The starting design was a 119-residue nanobody (VHH) set against a bacterial DUF4314 domain-containing protein, which it met with all three CDRs and part of its framework.

Target sequence: MSYQKGDRVRLVRMGDDPDPVAPGTEGVVVHTADLYFPGERPQMQVSVNWDNGRSLSCIVPPDVLIRVDSAQP

Starting nanobody: QVQLVESGGGLVQAGGSLRLSCAASGSTSYLNIAGWYRQAPGKQRELVATIYSFDYKEYADSVKGRFTISRDNAKNTVYLQMNSLKPEDTAVYYCRHVRRSETGVENYWGQGTQVTVSS

Residues are numbered sequentially along each chain and belong to the nanobody unless assigned to the target. In CDR3, Arg100 formed salt bridges with target Asp17 and Asp63, Ser101 and Glu102 ran along the target's Ser55–Ser57 loop, and Val105 rested on target Leu35, Gln45 and Ile59. CDR1 and CDR2 gathered around target Asp16 and Pro62, while Arg96 paired with target Glu40 and Glu58 with target Arg41. All structures and outcomes here reflect a model's predictions, not laboratory measurements.

Engineered into the starting design, Thr103Phe + Asn107Thr tightened predicted binding. Thr103 had only grazed target Ser57, whereas Phe103 lay against target Val30, Asn49 and Ser55 and hydrogen-bonded through its backbone to target Gln45, Ser47 and Ser55. Thr107 reached target Phe37, where Asn107 had made no lasting contact. Either patch may have helped, and the variant became the reference, the best design so far and the basis for further mutations.

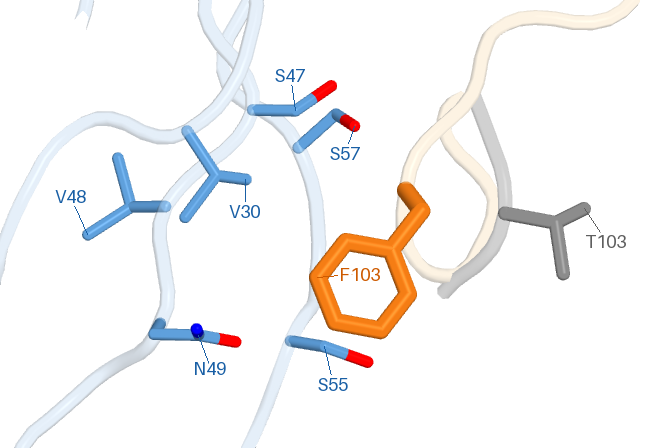
Thr103Phe near target Val30, Asn49 and Ser55, with the old side chain gray, the new one orange and target residues blue. Throughout, dashed lines are the polar contacts of just the one model drawn; a bond that most other predictions lack is treated as absent in the text.

The Asn32Gln + Arg96Thr variant seemed, in the model, to bind less strongly than the reference. Gln32 gained a hydrogen bond to the backbone of target Asp16, but Thr96 kept neither the arginine's salt bridge with target Glu40 nor its packing against target Phe37. Losing that charge pair probably outweighed the new bond.

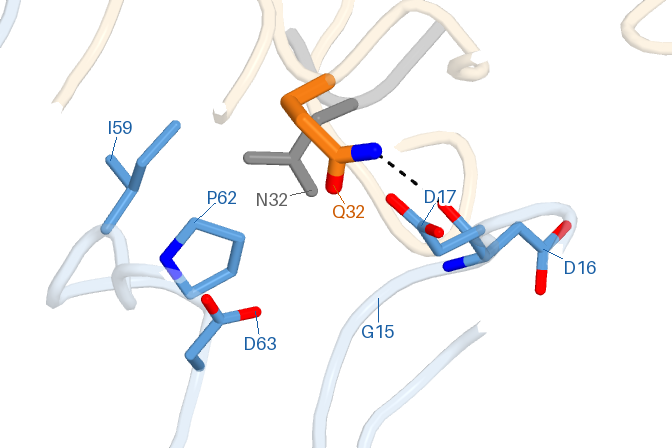
Asn32Gln with target Asp16, Ile59 and Pro62.

Binding was computed for Glu102Phe + Thr107Asp, and the result was a large loss relative to the reference. The nanobody could no longer be placed reliably. Glu102 had paired with target Arg54 and hydrogen-bonded to target Ser55 and Leu56, which a phenyl ring cannot do, and Asp107 would have brought a charge beside target Phe37. Either mutation could have been responsible.

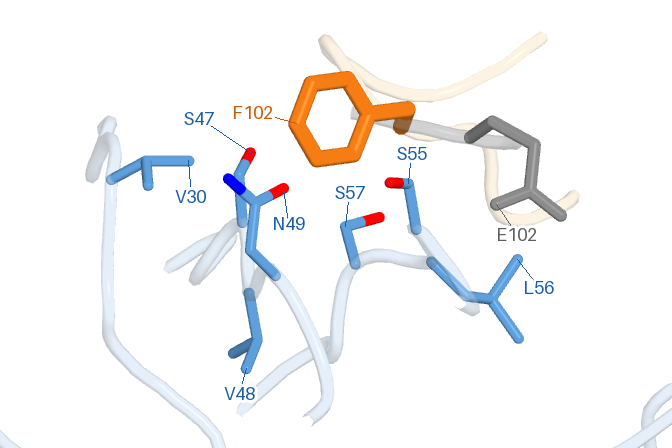
Glu102Phe with target Ser55, Leu56 and Ser57.

When edited by Tyr56Glu + Phe103Thr, the nanobody was expected to bind about as strongly as the reference, which was retained. Glu56 replaced the tyrosine's hydrogen bond and packing at target Arg41 with a salt bridge, while Glu58 lost its own bridge there. Thr103 gave up the contacts of Phe103. The mutations may have offset each other, or the phenylalanine may have mattered less than its contacts suggested.

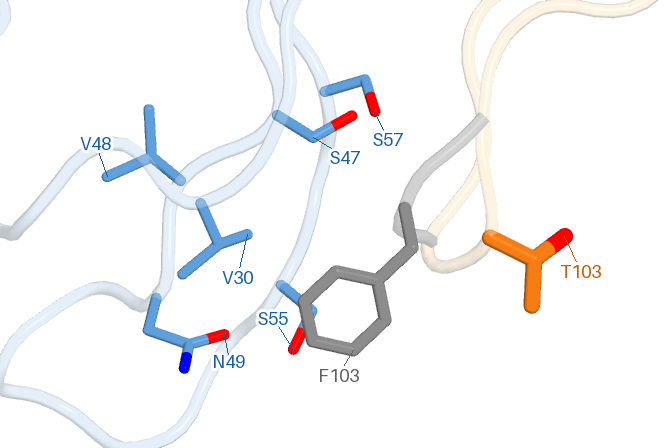
Phe103Thr with target Val30, Asn49 and Ser55.

The nanobody bearing Leu31Ile + Ser101Asn was predicted to hold the target about as well as the reference, and was not carried forward. Position 31 hardly engaged the target with either side chain. Asn101 lost the serine's backbone hydrogen bonding to target Ser57, while Asn32 settled against target Ile59. The contacts did not explain why the lost bonding cost so little.

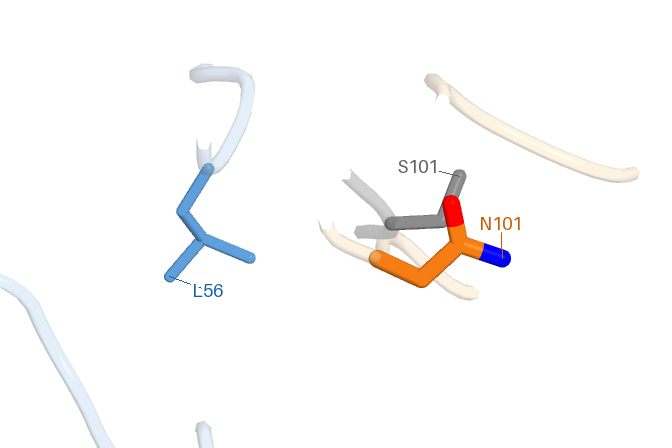
Ser101Asn beside target Leu56.

By the model's reckoning, Tyr56Arg + Arg100Tyr was a far weaker binder than the reference, with no dependable binding geometry. Arg100 had bridged target Asp17 and Asp63 while lying against target Met14, Leu56, Ser57 and Ile59. Tyrosine offers bulk without that charge, and Arg56 would have faced a like charge in target Arg41, so both mutations plausibly worsened the electrostatic match.

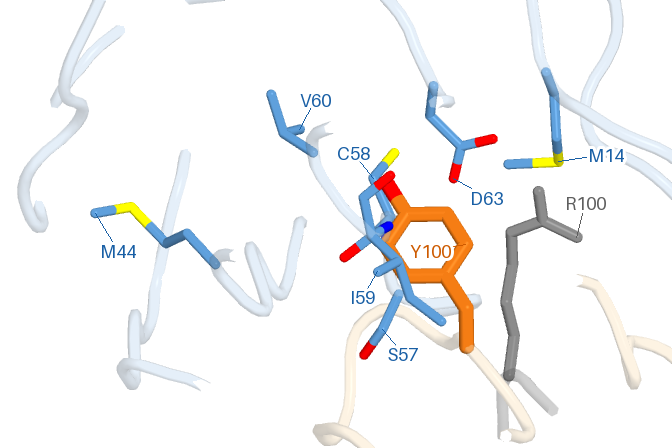
Arg100Tyr laid onto the reference pose, with target Met14, Ile59 and Asp63.

Introduced into the reference, Tyr56Glu + Val105Ala roughly preserved modelled binding and was not kept. Glu56 again formed a salt bridge with target Arg41. Ala105 no longer reached target Leu35, but it stayed against target Gln45 and Ile59 and added a backbone hydrogen bond to that glutamine. A smaller side chain thus appeared tolerable here, at least alongside Glu56.

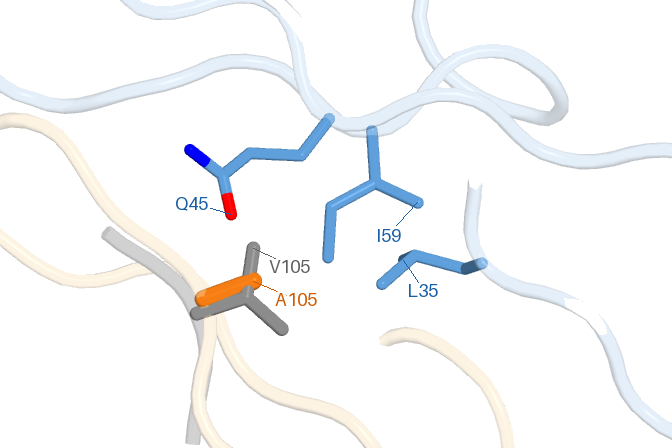
Val105Ala with target Leu35, Gln45 and Ile59.

The Tyr30Gln + Arg100Asn variant appeared in the prediction to bind less strongly than the reference. Gln30 hydrogen-bonded to the backbone of target Asp16 but lost the tyrosine's contact with target Pro18. Asn100 still touched target Leu56 and Ser57 but, being short and neutral, could not replace the salt bridges to target Asp17 and Asp63, a likely source of the loss.

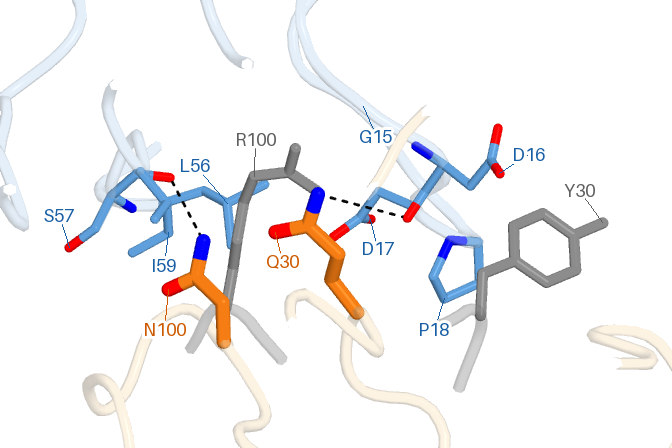
Arg100Asn and Tyr30Gln with target Asp16, Asp17, Pro18 and Ser57.

For Tyr30Met + Phe103Leu, the computed result was a loss of binding relative to the reference. Met30 stayed against target Asp16 and Pro18 but left target Asp17. Leu103 did not take over the ring's place on target Val30, Asn49 and Ser55, and Gly104 lost its backbone hydrogen bond to target Ser57. Because Thr103 had shed the same contacts in a variant with no net penalty, the loss could not be assigned to position 103 alone.

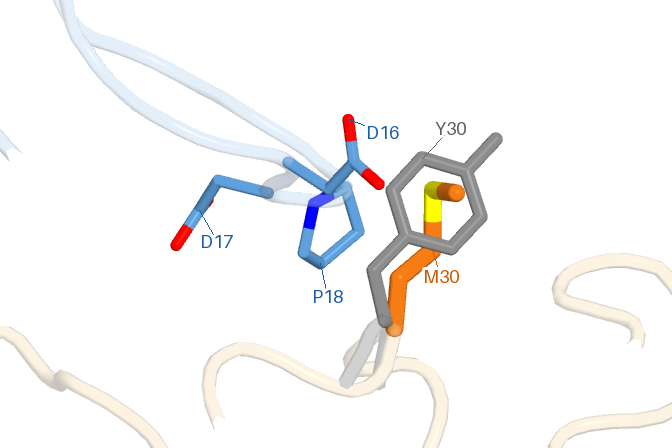
Tyr30Met with target Asp16, Asp17 and Pro18.

When edited by Tyr52Ile, the nanobody was expected to bind more strongly. In CDR2, Tyr52 had merely brushed target Glu40, Arg41 and Gln43, whereas Ile52 packed against target Pro62. A compact aliphatic side chain probably suited the nonpolar proline ring, and the gain came even though neighbouring Ser53 lost contacts with target Gly15 and Asp16. This variant became the reference.

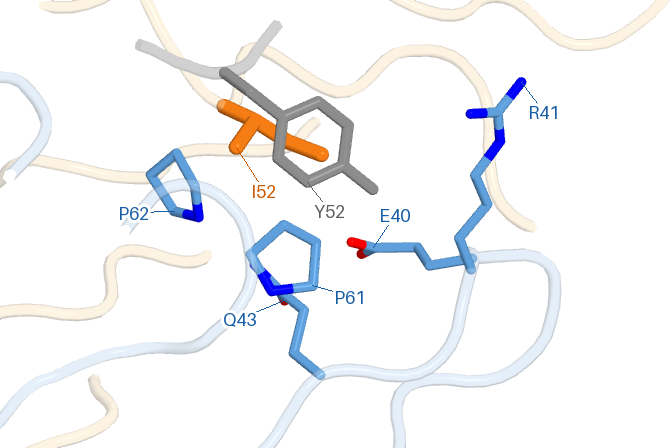
Tyr52Ile with target Arg41, Gln43 and Pro62.

The nanobody bearing Glu102Arg + Thr107Ser was predicted to hold the target far less well than the reference, and no trustworthy complex emerged. Glu102 had hydrogen-bonded to target Ser55 and Leu56, and arginine would have substituted a positive donor for a negative acceptor. Serine also lacks the methyl group of Thr107, which had touched target Phe37. Both changes may have contributed.

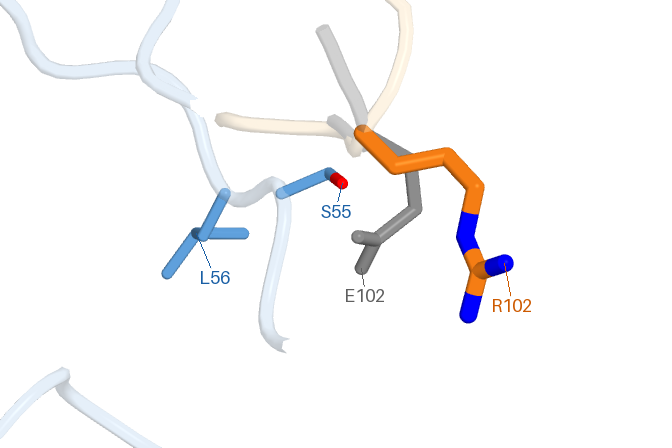
Glu102Arg with target Ser55 and Leu56.

In the model's estimation, Phe103Leu + Gly104Pro was a much weaker binder than the reference, and its placement was uncertain. The backbone of Gly104 had hydrogen-bonded to target Ser57. Proline has no amide hydrogen and restricts the backbone, so it may have distorted CDR3 just where the aromatic ring was also being removed.

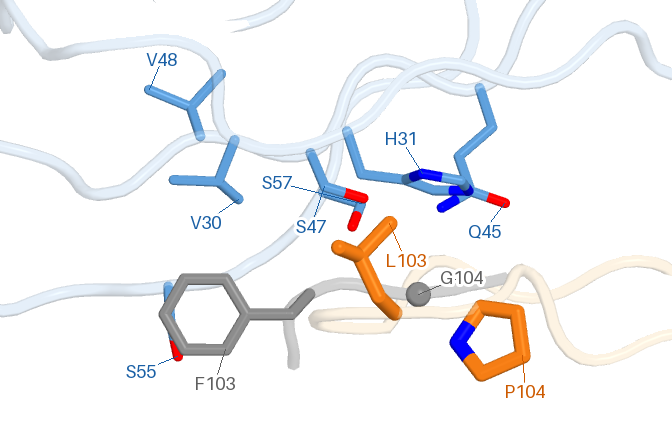
Phe103Leu and Gly104Pro laid onto the reference pose, with target Val30, Ser47, Ser55 and Ser57.

Engineered into the reference, Val105Leu + Thr107Ser greatly loosened predicted binding. Leu105 touched target Leu35, Gln45 and Ile59 just as valine had, while both position 107 and Val98 lost contact with target Phe37. Crowding by leucine or poorer coverage of that ring may have mattered, although the contacts did not fully account for so large a loss.

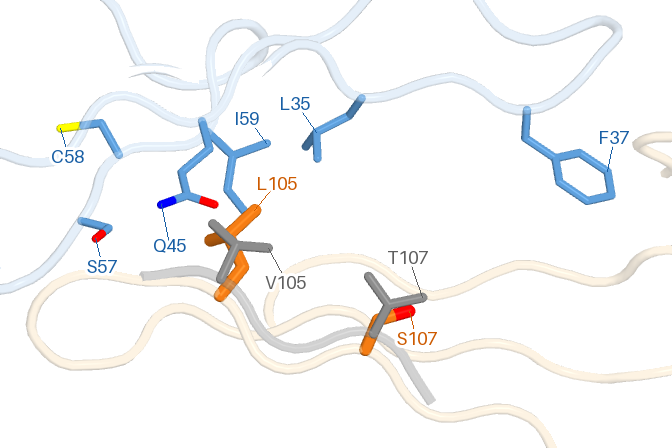
Val105Leu and Thr107Ser with target Leu35, Phe37, Gln45 and Ile59.

The Ser53Glu + Ser101Ile variant seemed, in the model, to bind more strongly than the reference, and replaced it. Ser53 had by then only skimmed target Asp16. Glu53 lay against target Gly15 and Pro62 and hydrogen-bonded to the backbone of target Asp16, despite the nearby like charge. Ile101 kept the serine's backbone bonds to target Ser57. The contacts pointed to position 53, but the two mutations were not tested separately.

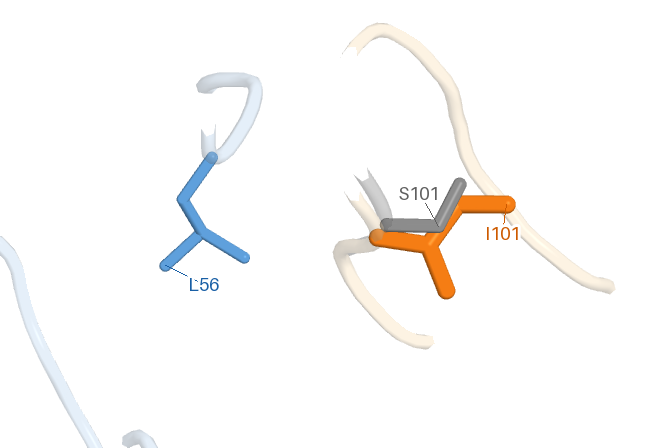
Ser101Ile beside target Leu56.

Binding was computed for Tyr30Ser + Tyr56Asp, and the result was a gain over the reference. Tyr56 had no stable contact in that design, whereas Asp56 formed a salt bridge with target Arg41. Ser30 largely withdrew from target Asp16, Asp17 and Pro18, and Tyr37 took over from Val98 and Thr107 against target Phe37. The new charge pair may have outweighed the lost packing. This variant became the reference.

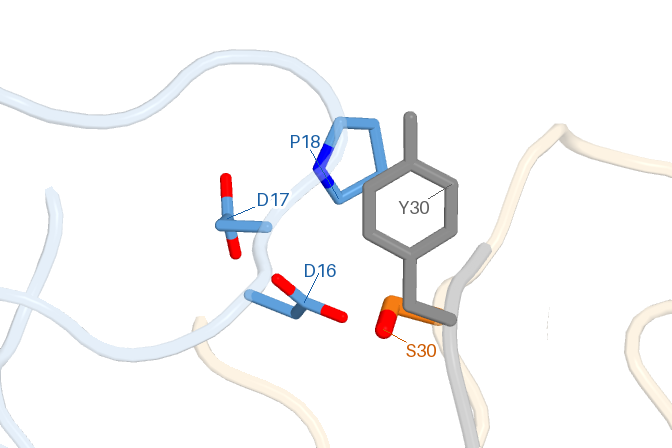
Tyr30Ser with target Asp16, Asp17 and Pro18.

When edited by Leu31Ser + Asn32Gly, the nanobody was expected to bind less strongly. Asn32 had packed against target Asp16 and hydrogen-bonded to its backbone, and glycine left only a marginal contact. Position 31 remained peripheral. The missing asparagine side chain or a more flexible CDR1 could explain the loss, which a new salt bridge from Glu53 to target Arg13 did not prevent.

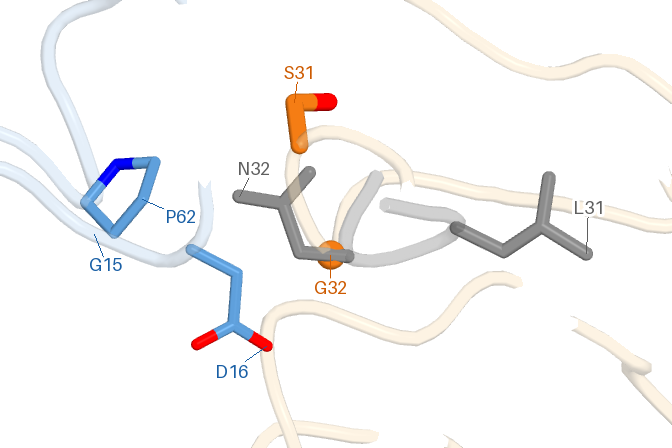
Asn32Gly and Leu31Ser with target Gly15, Asp16 and Pro62.

The nanobody bearing Thr28Phe + Arg96Thr was predicted to hold the target less well than the reference. Thr28 had grazed target Pro18, and Phe28 found no steady partner. Thr96 touched target Phe37, but Trp109 left that ring and the salt bridge to target Glu40 disappeared. Both variants containing Arg96Thr had therefore fared worse, suggesting that this charge pair mattered.

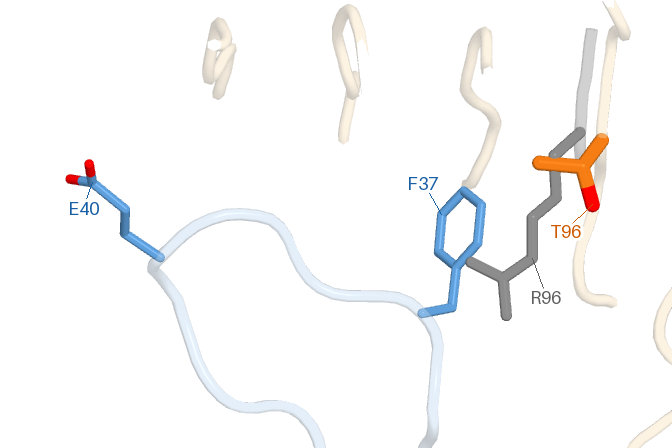
Arg96Thr with target Phe37 and Glu40.

By the model's reckoning, Glu53Tyr + Lys57Trp was a far weaker binder than the reference. Tyr53 stayed on target Pro62 but lost the glutamate's contact with target Gly15 and its bond to the backbone of target Asp16. Trp57 made no lasting contact, where lysine had brushed target Arg41. Bulky rings may have fitted CDR2 poorly, but these modest contact changes left the size of the loss unexplained.

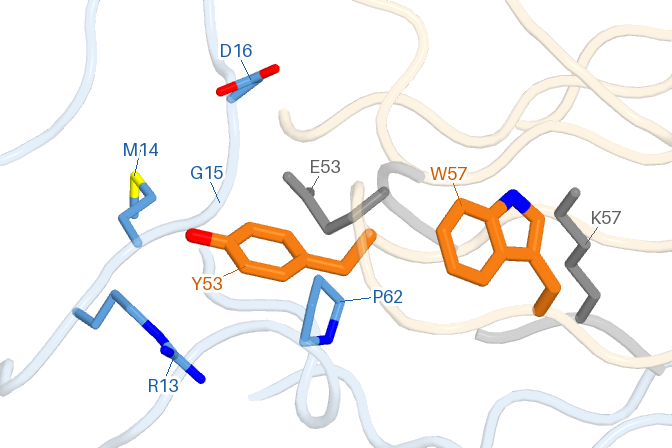
Glu53Tyr and Lys57Trp with target Gly15, Asp16 and Pro62.

Introduced into the reference, Asp56Ser + Arg100Val sharply weakened modelled binding and left no reliable arrangement of the complex. The mutations removed the charges that had paired Asp56 with target Arg41 and Arg100 with target Asp17 and Asp63. Neutral serine and valine presumably could not replace those interactions, and the reference was retained.

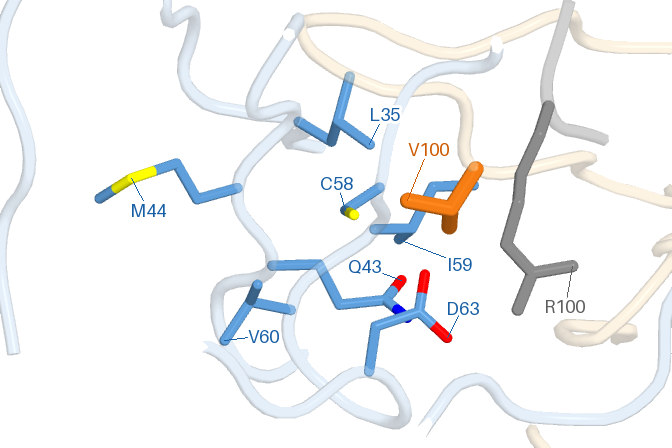
Arg100Val laid onto the reference pose, with target Ile59, Val60 and Asp63.

The best design overall carried Tyr30Ser + Tyr52Ile + Ser53Glu + Tyr56Asp + Ser101Ile + Thr103Phe + Asn107Thr. Its interface was modelled with confidence, and it was predicted to bind far more strongly than the starting design.

Final nanobody: QVQLVESGGGLVQAGGSLRLSCAASGSTSSLNIAGWYRQAPGKQRELVATIIEFDDKEYADSVKGRFTISRDNAKNTVYLQMNSLKPEDTAVYYCRHVRRIEFGVETYWGQGTQVTVSS

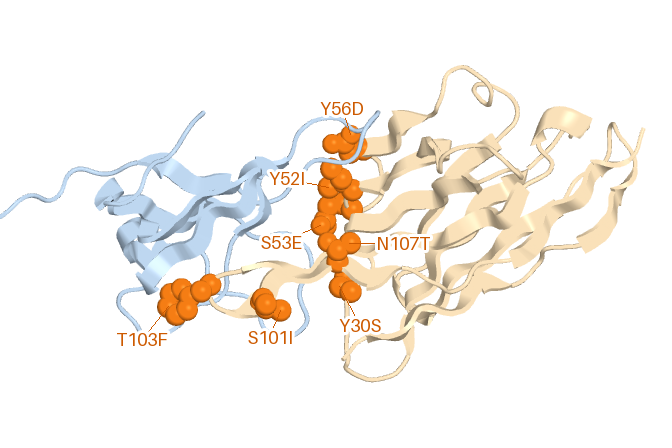
The whole final complex, with the target pale blue, the nanobody pale orange and side chains that differ from the start as orange spheres.

Taken together, the predictions favored a binder that answered the target's charged loops with opposite charges: Arg100 for target Asp17 and Asp63, Arg96 for target Glu40, and Asp56 with Glu58 for target Arg41. Every variant that replaced either nanobody arginine fared worse, while the case for an acid at 56 was weaker, since variants with glutamate there only broke even. Around target Gly15, Asp16 and Pro62, the preferred residues were an aliphatic Ile52 and polar side chains able to bond to the target backbone, Asn32 and Glu53. Only Tyr52Ile was tested alone, so the other preferences remained inferences.

Along the target's Ser55–Ser57 loop and the adjacent strands, the predictions favored a CDR3 that hydrogen-bonded through its backbone, with glutamate at 102, phenylalanine at 103, glycine at 104, a small nonpolar side chain at 105 and threonine at 107. Position 101 accepted varied side chains, and position 30 did not need a ring. The changes to avoid were neutral residues at 96 or 100, an aromatic or positive residue at 102, leucine at 103 or 105, proline at 104, serine or aspartate at 107, glycine at 32, and large aromatics at 53 and 57 together.